# Recognition of Immunity Protein 26 by a Helical Minibinder

The target, bacterial Immunity protein 26: MESVQTNMHILKPSRKGPLPGDVFVLQMPDEMYSFGRVISTSAMVGGRIQAQLIYVYKVRSDSKALPERSELRSDCLLIPPMMTNRLPWSRGYLETVANLPLERDDVLSQHCFFDSSFRKYVDEFGDDLPGPVEPVGEHGLQSFRTIDDSVSAVLGIPLVPDA

The starting binder, 89 residues long: MTAKEKFKKIAKKLKKALKELKELAGDDPEEQEAIEKMEALFEEARSQFDSAKSERKRRRIIEMLLESMEEVIDEYNDEFKEEYYRAMR

Computed backbone of the complex, before any changes:
Amino acid sequence: MESVQTNMHILKPSRKGPLPGDVFVLQMPDEMYSFGRVISTSAMVGGRIQAQLIYVYKVRSDSKALPERSELRSDCLLIPPMMTNRLPWSRGYLETVANLPLERDDVLSQHCFFDSSFRKYVDEFGDDLPGPVEPVGEHGLQSFRTIDDSVSAVLGIPLVPDA
Amino acid sequence: MTAKEKFKKIAKKLKKALKELKELAGDDPEEQEAIEKMEALFEEARSQFDSAKSERKRRRIIEMLLESMEEVIDEYNDEFKEEYYRAMR
Repeated sequence: MESVQTNMHILKPSRKGPLPGDVFVLQMPDEMYSFGRVISTSAMVGGRIQAQLIYVYKVRSDSKALPERSELRSDCLLIPPMMTNRLPWSRGYLETVANLPLERDDVLSQHCFFDSSFRKYVDEFGDDLPGPVEPVGEHGLQSFRTIDDSVSAVLGIPLVPDA
Repeated sequence: MTAKEKFKKIAKKLKKALKELKELAGDDPEEQEAIEKMEALFEEARSQFDSAKSERKRRRIIEMLLESMEEVIDEYNDEFKEEYYRAMR
């Protein structure tokens, strides 16, 4: 395998499938946790590839204890929404710590991704949108390495070196 | 080796691997479903790769493609898995 290490620490790997409402943590080299949420497991990248739609929030903590619910709202995102597969959990980069019912203000009213291949905006099912709706994510199936890059960049942590 | 050169090599191996898996699968509906998932992953990766603006992003697309293929194939029987990994060598 040609993979390069990530900034994210490996936590507890799990083969349990992610579920809507799952709250997960990731841990960066400063030992602080960031929190995220599984919003949907029904996303379809390019209309054909099932994916998990996830949020990662601004709140950071020195423990895995759940933050206040107000910090898990759709207006508290650290990075735009991402669509990913199950590898982040099976490799232990994301660790589920709870499942909470999704409420209306937990979920953006419209998910929007820019598809650079076709220069258009699409939703999480690959259906066309007439224009951008903030926040605009990047269309595509994003690996745990891309999650690591995105979180690292916004936190000012140097990206892992190119291989 | 550039990401473009690497992707070209991987695409050649994947086309060979998919051809051989189709022969092995025959009419088996579960194995055909795996091949369809793998074909969708390959098509999506190619589309994203062609539009990617940086070498780093291209490398991430390659990594995602290979790991996604492994995620699919590892749920199948040993014969199917062995054929895939042999072809990708």

Binder helix 2 lay against target V45, R48 and I49 and the loop carrying S116 and S117. Helix 3 crossed the target's nonpolar L87, L141 and F144 and reached its charged R145, D149 and D162.

All structures and effects on binding were computed predictions, presumably reasonable but never measured. Each design was made by editing the best one so far, called the working design.

## Design 1. A40Y, E44Q and R59Q

Binder A40 had touched target R48 and I49, E44 had rested on target V45 and I49, and R59 had paired with target D162. The triple mutant was predicted to bind far less avidly than the starting design and was dropped.

Y40 added target G46, but Q44 and Q59 lost their predecessors' contacts, and hydrogen bonds to target S117 broke. The bulky tyrosine may have displaced helix 2, though no edit could be blamed alone.

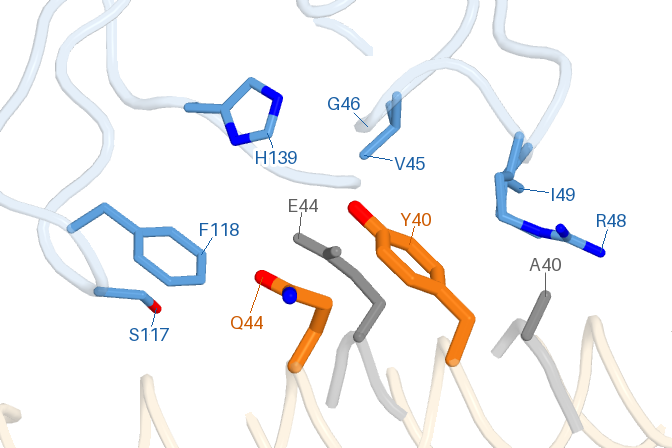
A40Y and E44Q near target V45, R48 and I49, with old side chains gray, new ones orange and target residues blue. Dashes in these pictures mark polar contacts in a single prediction; the text goes by what most predictions agree on, which may be fewer bonds.

## Design 2. R59K and E67D

Binder R59 had formed a salt bridge with target D162, and E67 another with target R145 while touching L87 and F144. The variant was expected to keep about the same affinity and was not adopted.

Both bridges survived, and D67 traded target F144 for a bridge to R91. Conserving the charges apparently sufficed.

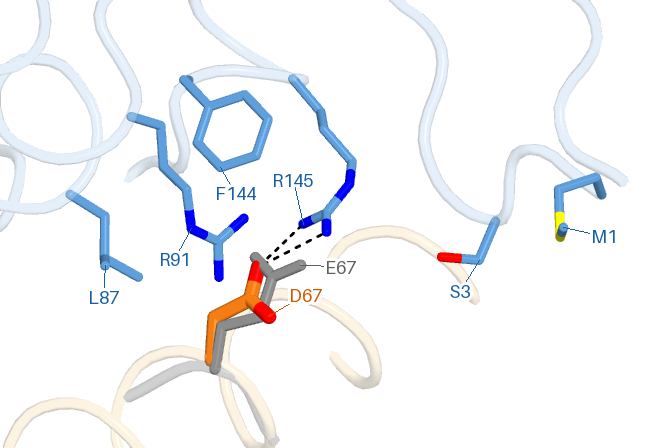
E67D among target L87, R91, F144 and R145.

## Design 3. K6Y and E44Y

Binder K6, in helix 1, had made no lasting contact, while E44 had lain against target V45 and I49. The short version: likely no change in binding, so the starting design stayed.

Y6 remained free. Y44 kept the glutamate's contacts, added target G46 and hydrogen-bonded to the L141 backbone. Lost hydrogen bonds to target S116 and S117 may have offset these gains.

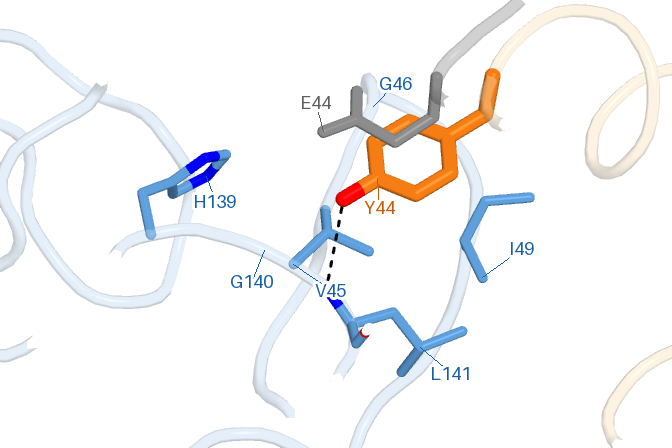
E44Y beside target V45, G46, I49 and L141.

## Design 4. S51V, E67I and E71D

Binder S51 had hydrogen-bonded to target S116 and S117, E67 had paired with target R145, and E71 had grazed target N85 through L87. This mutant was predicted to bind much less avidly and was discarded.

V51 and I67 touched the target without the former polar bonds, and D71 met target L87. Leaving target R145 without its glutamate partner was a plausible cost, although the edits were not separated.

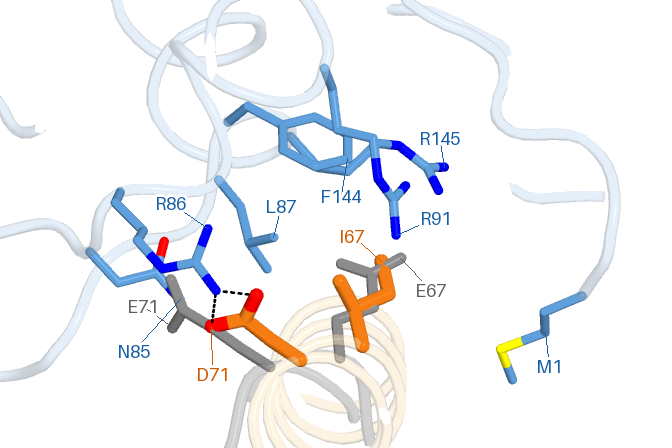
E67I and E71D near target L87, F144 and R145.

## Design 5. E36N, E44K and R56K

Binder E36 had been free, and E44 had touched target V45 and I49. R56, in helix 3, had bridged target D149 and D162, touched L159 and bonded to the V160 backbone. The variant was expected to lose much of its affinity and was set aside.

It could not be placed reliably on the target, so contacts offered no explanation. Lysine might have failed to reproduce arginine's branched hydrogen bonding at 56, or the charge reversal at 44 might have mattered.

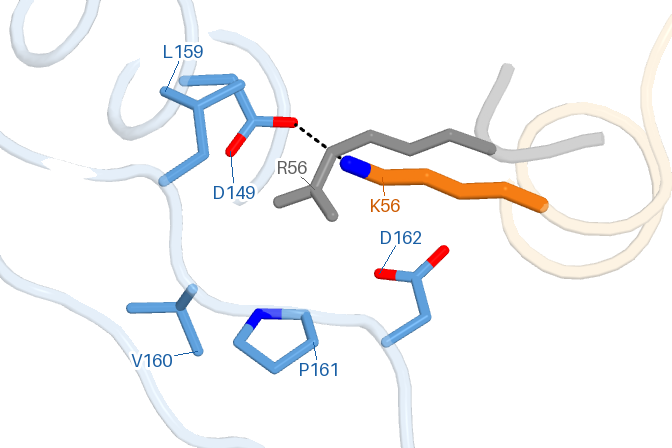
R56K with target D149, L159, V160 and D162.

## Design 6. E44H and E63H

Binder E44 had held an acid against the nonpolar target V45 and I49, and E63, in helix 3, had formed a salt bridge with target R145. In short, better binding was likely, and this became the working design.

H44 kept the old contacts, added target G140 and hydrogen-bonded to the L141 backbone. H63 lay against target R145 without the bridge, and binder S68 gained a hydrogen bond to target N85. A compact polar ring probably suited position 44, making the bond that tyrosine had made while sparing binder S47's bonds to target S117. Neither histidine was tested alone.

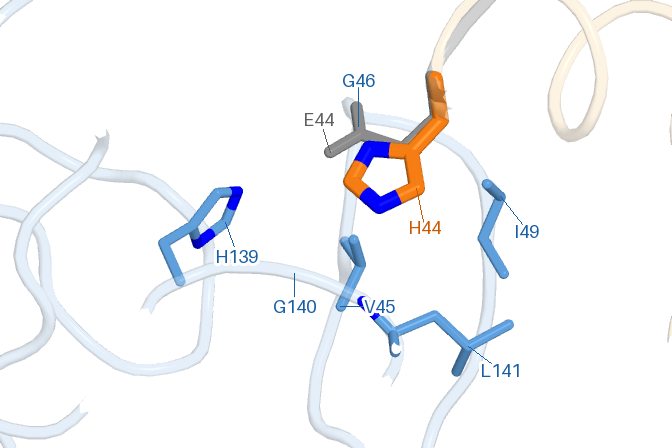
E44H among target V45, I49, G140 and L141.

## Design 7. E39T, R56F and M64K

Binder E39 had skimmed target R48, R56 had bonded to target D149 and V160, and M64 had covered target L141 and S143. The mutant was modelled as binding far less avidly than the working design and went no further.

No dependable binding arrangement emerged, leaving the cause uncertain. Phenylalanine could supply none of arginine's polar bonds, and lysine would have brought a charge beside a target leucine.

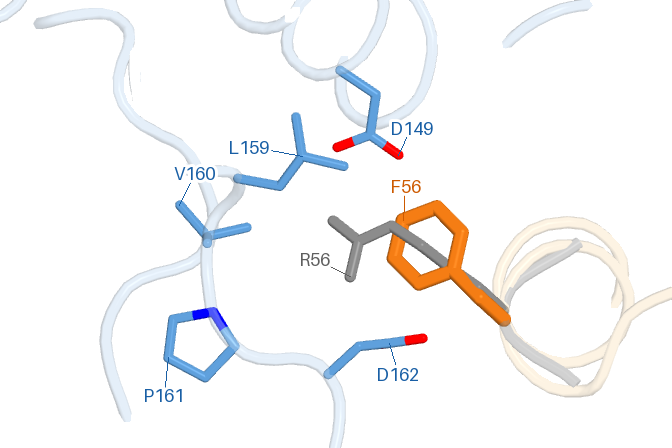
R56F, laid onto the earlier design's pose, near target D149, V160 and D162.

## Design 8. Q48K, S51A and R59W

In binder helix 2, Q48 had only brushed target D115 through S117 and H139, while S51 had hydrogen-bonded to target S116. Binder R59 had paired with target D162. The variant was predicted to gain affinity, and all three edits entered the working design.

K48 formed a salt bridge with target D115 and hydrogen bonds to the H139 side chain and backbone. A51 still touched target S116. W59 lay across the target's terminal D162 and A163, where binder R60 and H63 also gained contacts. The new charge pair, the broad indole ring or both may have helped.

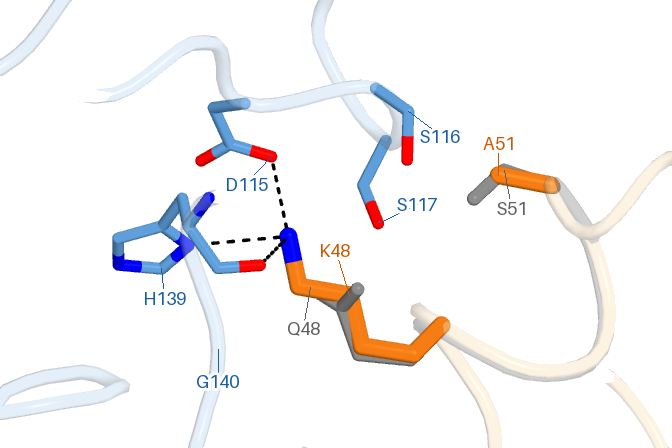
Q48K and S51A beside target D115, S116, S117 and H139.

## Design 9. E71M and N77P

Binder E71 had touched target L87, and N77, in a binder loop, had no regular partner. The forecast in brief was no change in binding, and neither edit was kept.

M71 spread over target N85, R86 and L87, while P77 stayed clear. Wider contact here seemed to add little.

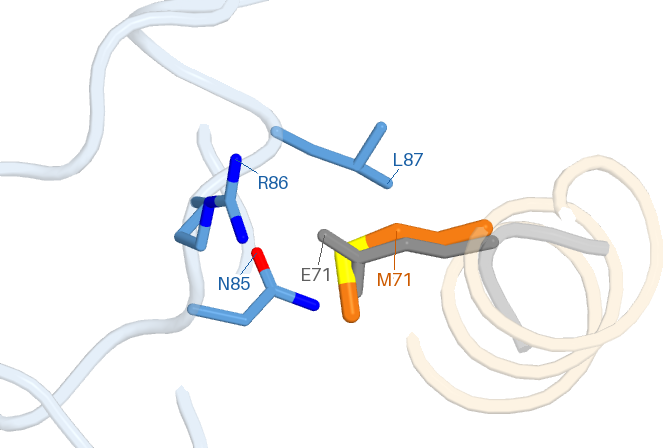
E71M against target N85, R86 and L87.

## Design 10. K48S, A51T and W59M

Binder K48 had engaged target D115 and H139, A51 had touched target S116, and W59 had covered target D162 and A163. The mutant was expected to bind much less avidly and was rejected.

S48 merely grazed target S117, M59 reached only D162, and binder R60 and H63 lost their recent gains. T51's new hydrogen bond to target S116 apparently could not offset losses on both helices.

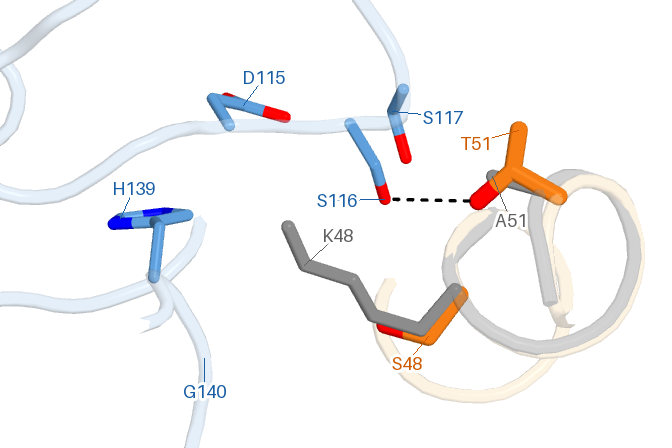
K48S and A51T near target D115, S116, S117 and H139.

## Design 11. R60Q and E71M

Binder R60 had bonded to target D149 and the D162 backbone while lying against the like-charged R145. Binder E71 had touched target L87. The variant was predicted to keep roughly the affinity of the working design, which stood.

Q60 hydrogen-bonded to target D149 and touched T146, and M71 met target N85 and L87. Relief of repulsion may have balanced the lost salt bridge.

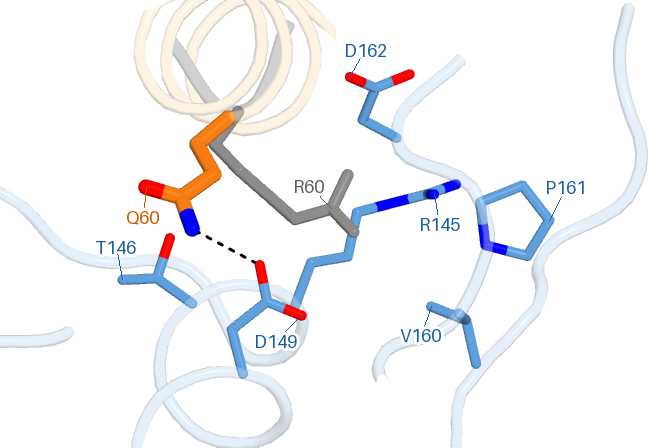
R60Q among target R145, T146, D149 and D162.

## Design 12. A51V and E71D

Binder A51 had rested on target S116, and E71 on target L87. The short version: binding was likely unchanged, and the edits were left behind.

V51 added target S117, and D71 formed a salt bridge with target R86. Both residues had appeared in design 4, so their tolerance here pointed to E67I as that design's liability, albeit in a different background.

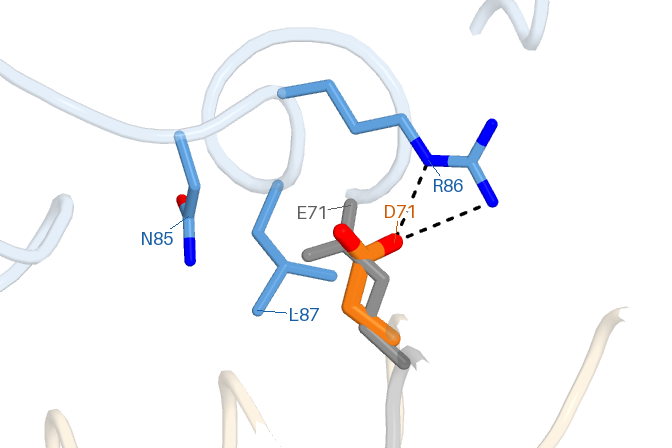
E71D beside target N85, R86 and L87.

## Design 13. K48N and M64I

Binder K48 had bonded to target D115 and H139, and M64 had lain on target L141. The mutant was predicted to bind about as well as the working design and did not replace it.

N48 hydrogen-bonded to target S117 instead, while I64 covered target L141, Q142 and S143. Either the lysine's bonds were dispensable or the new contacts compensated for them.

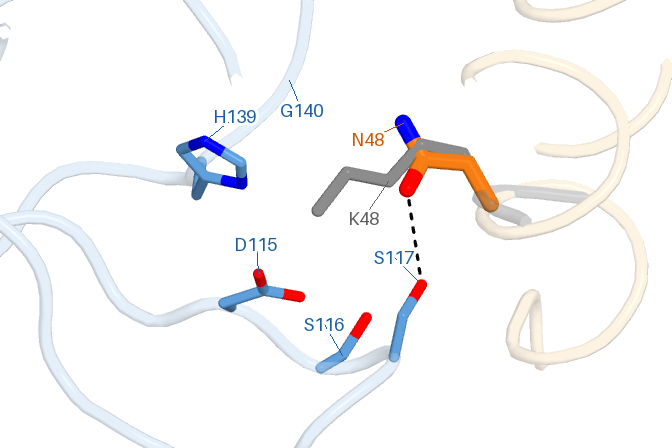
K48N near target D115, S117 and H139.

## Design 14. S47T, A51V and E67K

Binder S47 had hydrogen-bonded to target S117, A51 had touched target S116, and E67 had paired with target R145 beside F144. The variant was expected to lose affinity and was dropped.

T47 retained only the backbone hydrogen bond, and V51 touched both target serines. K67 lost the salt bridge and sat on target L87, close to the positive R91. Charge reversal seemed the likeliest cause, though S47T may have contributed.

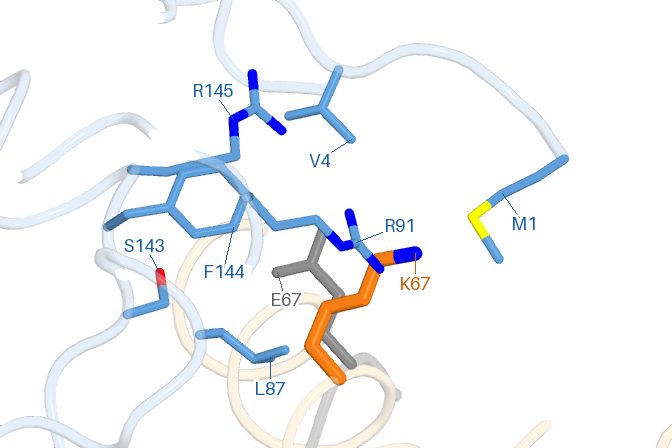
E67K among target L87, R91, F144 and R145.

## Design 15. E36D, L41I and R60Q

Binder E36 had lacked a stable partner, L41 had touched target I49, and R60 had bonded to target D149 and D162. In brief, no change in binding was likely, and the working design stayed.

D36 just reached target R48, I41 preserved the contact with target I49, and Q60 behaved as in design 11. Similar chemistry at 41 and a surviving bond to target D149 probably explained the tolerance.

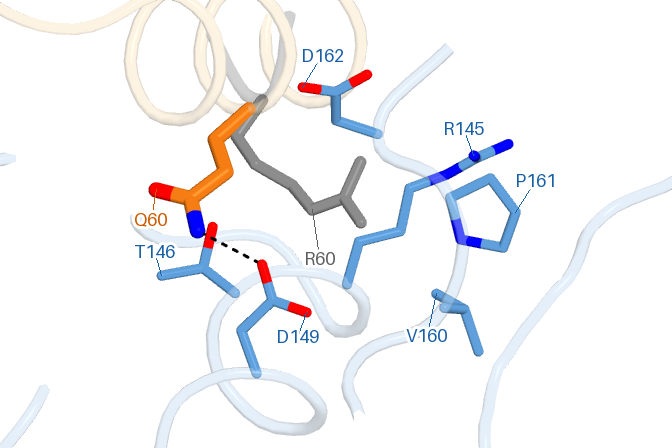
R60Q with target R145, T146, D149 and D162.

## Design 16. E67L and S68K

Binder E67 had paired with target R145, and S68 had hydrogen-bonded to target N85. The mutant was predicted to bind far less avidly and was discarded.

L67 touched target L87 and F144, and K68 touched target L141, but both polar bonds vanished, along with some helix 2 contacts. As in design 4, nonpolar contact seemed a poor substitute for the acid, although S68K could have shared the blame.

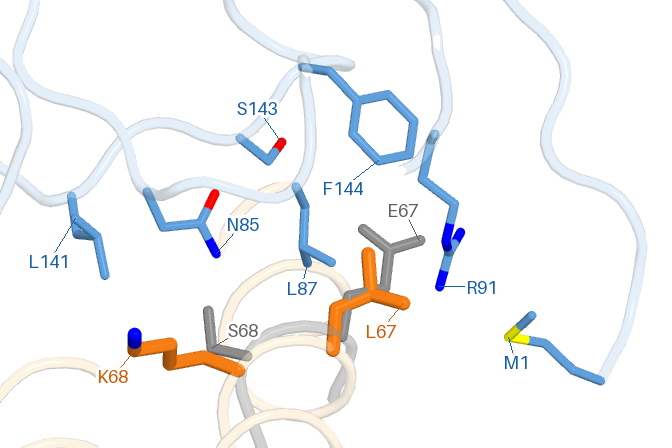
E67L and S68K near target N85, L87, L141 and F144.

## What the target favored

The best design overall was design 8, which carried E44H, Q48K, S51A, R59W and E63H and was predicted to bind better than the start, with a confidently modelled interface.

Its sequence: MTAKEKFKKIAKKLKKALKELKELAGDDPEEQEAIEKMEALFEHARSKFDAAKSERKRWRIIHMLLESMEEVIDEYNDEFKEEYYRAMR

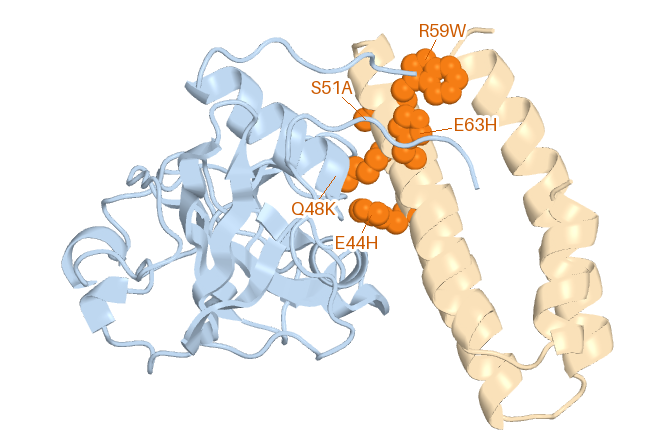
The final complex, with the target pale blue, the binder pale orange and side chains that differ from the start as orange spheres.

On binder helix 3, the predictions most consistently favored an acid at 67, facing target R145. They also favored arginine at 56 for target D149 and the V160 backbone, and a nonpolar side chain at 64 over target L141, though the evidence there was less direct. Tryptophan at 59, on the target's terminus, and histidine at 63, against target R145, each accompanied a predicted gain.

On helix 2, the favored arrangement had a small residue at 40, an aliphatic one at 41, histidine at 44 between target V45, I49 and L141, and serine at 47 bonded to target S117. Position 48 appeared to suit a side chain able to reach a polar partner, as lysine and asparagine did. Binder positions 51, 60 and 71 tolerated some variation.

The changes to avoid, by these predictions, were a nonpolar or positive residue at 67, replacement of R56, and shortening 48 and 59 together. Tyrosine at 40, glutamine at 44 or 59, and lysine at 44, 64 or 68 were also suspect. Because every design combined edits, each single-position preference remained an inference.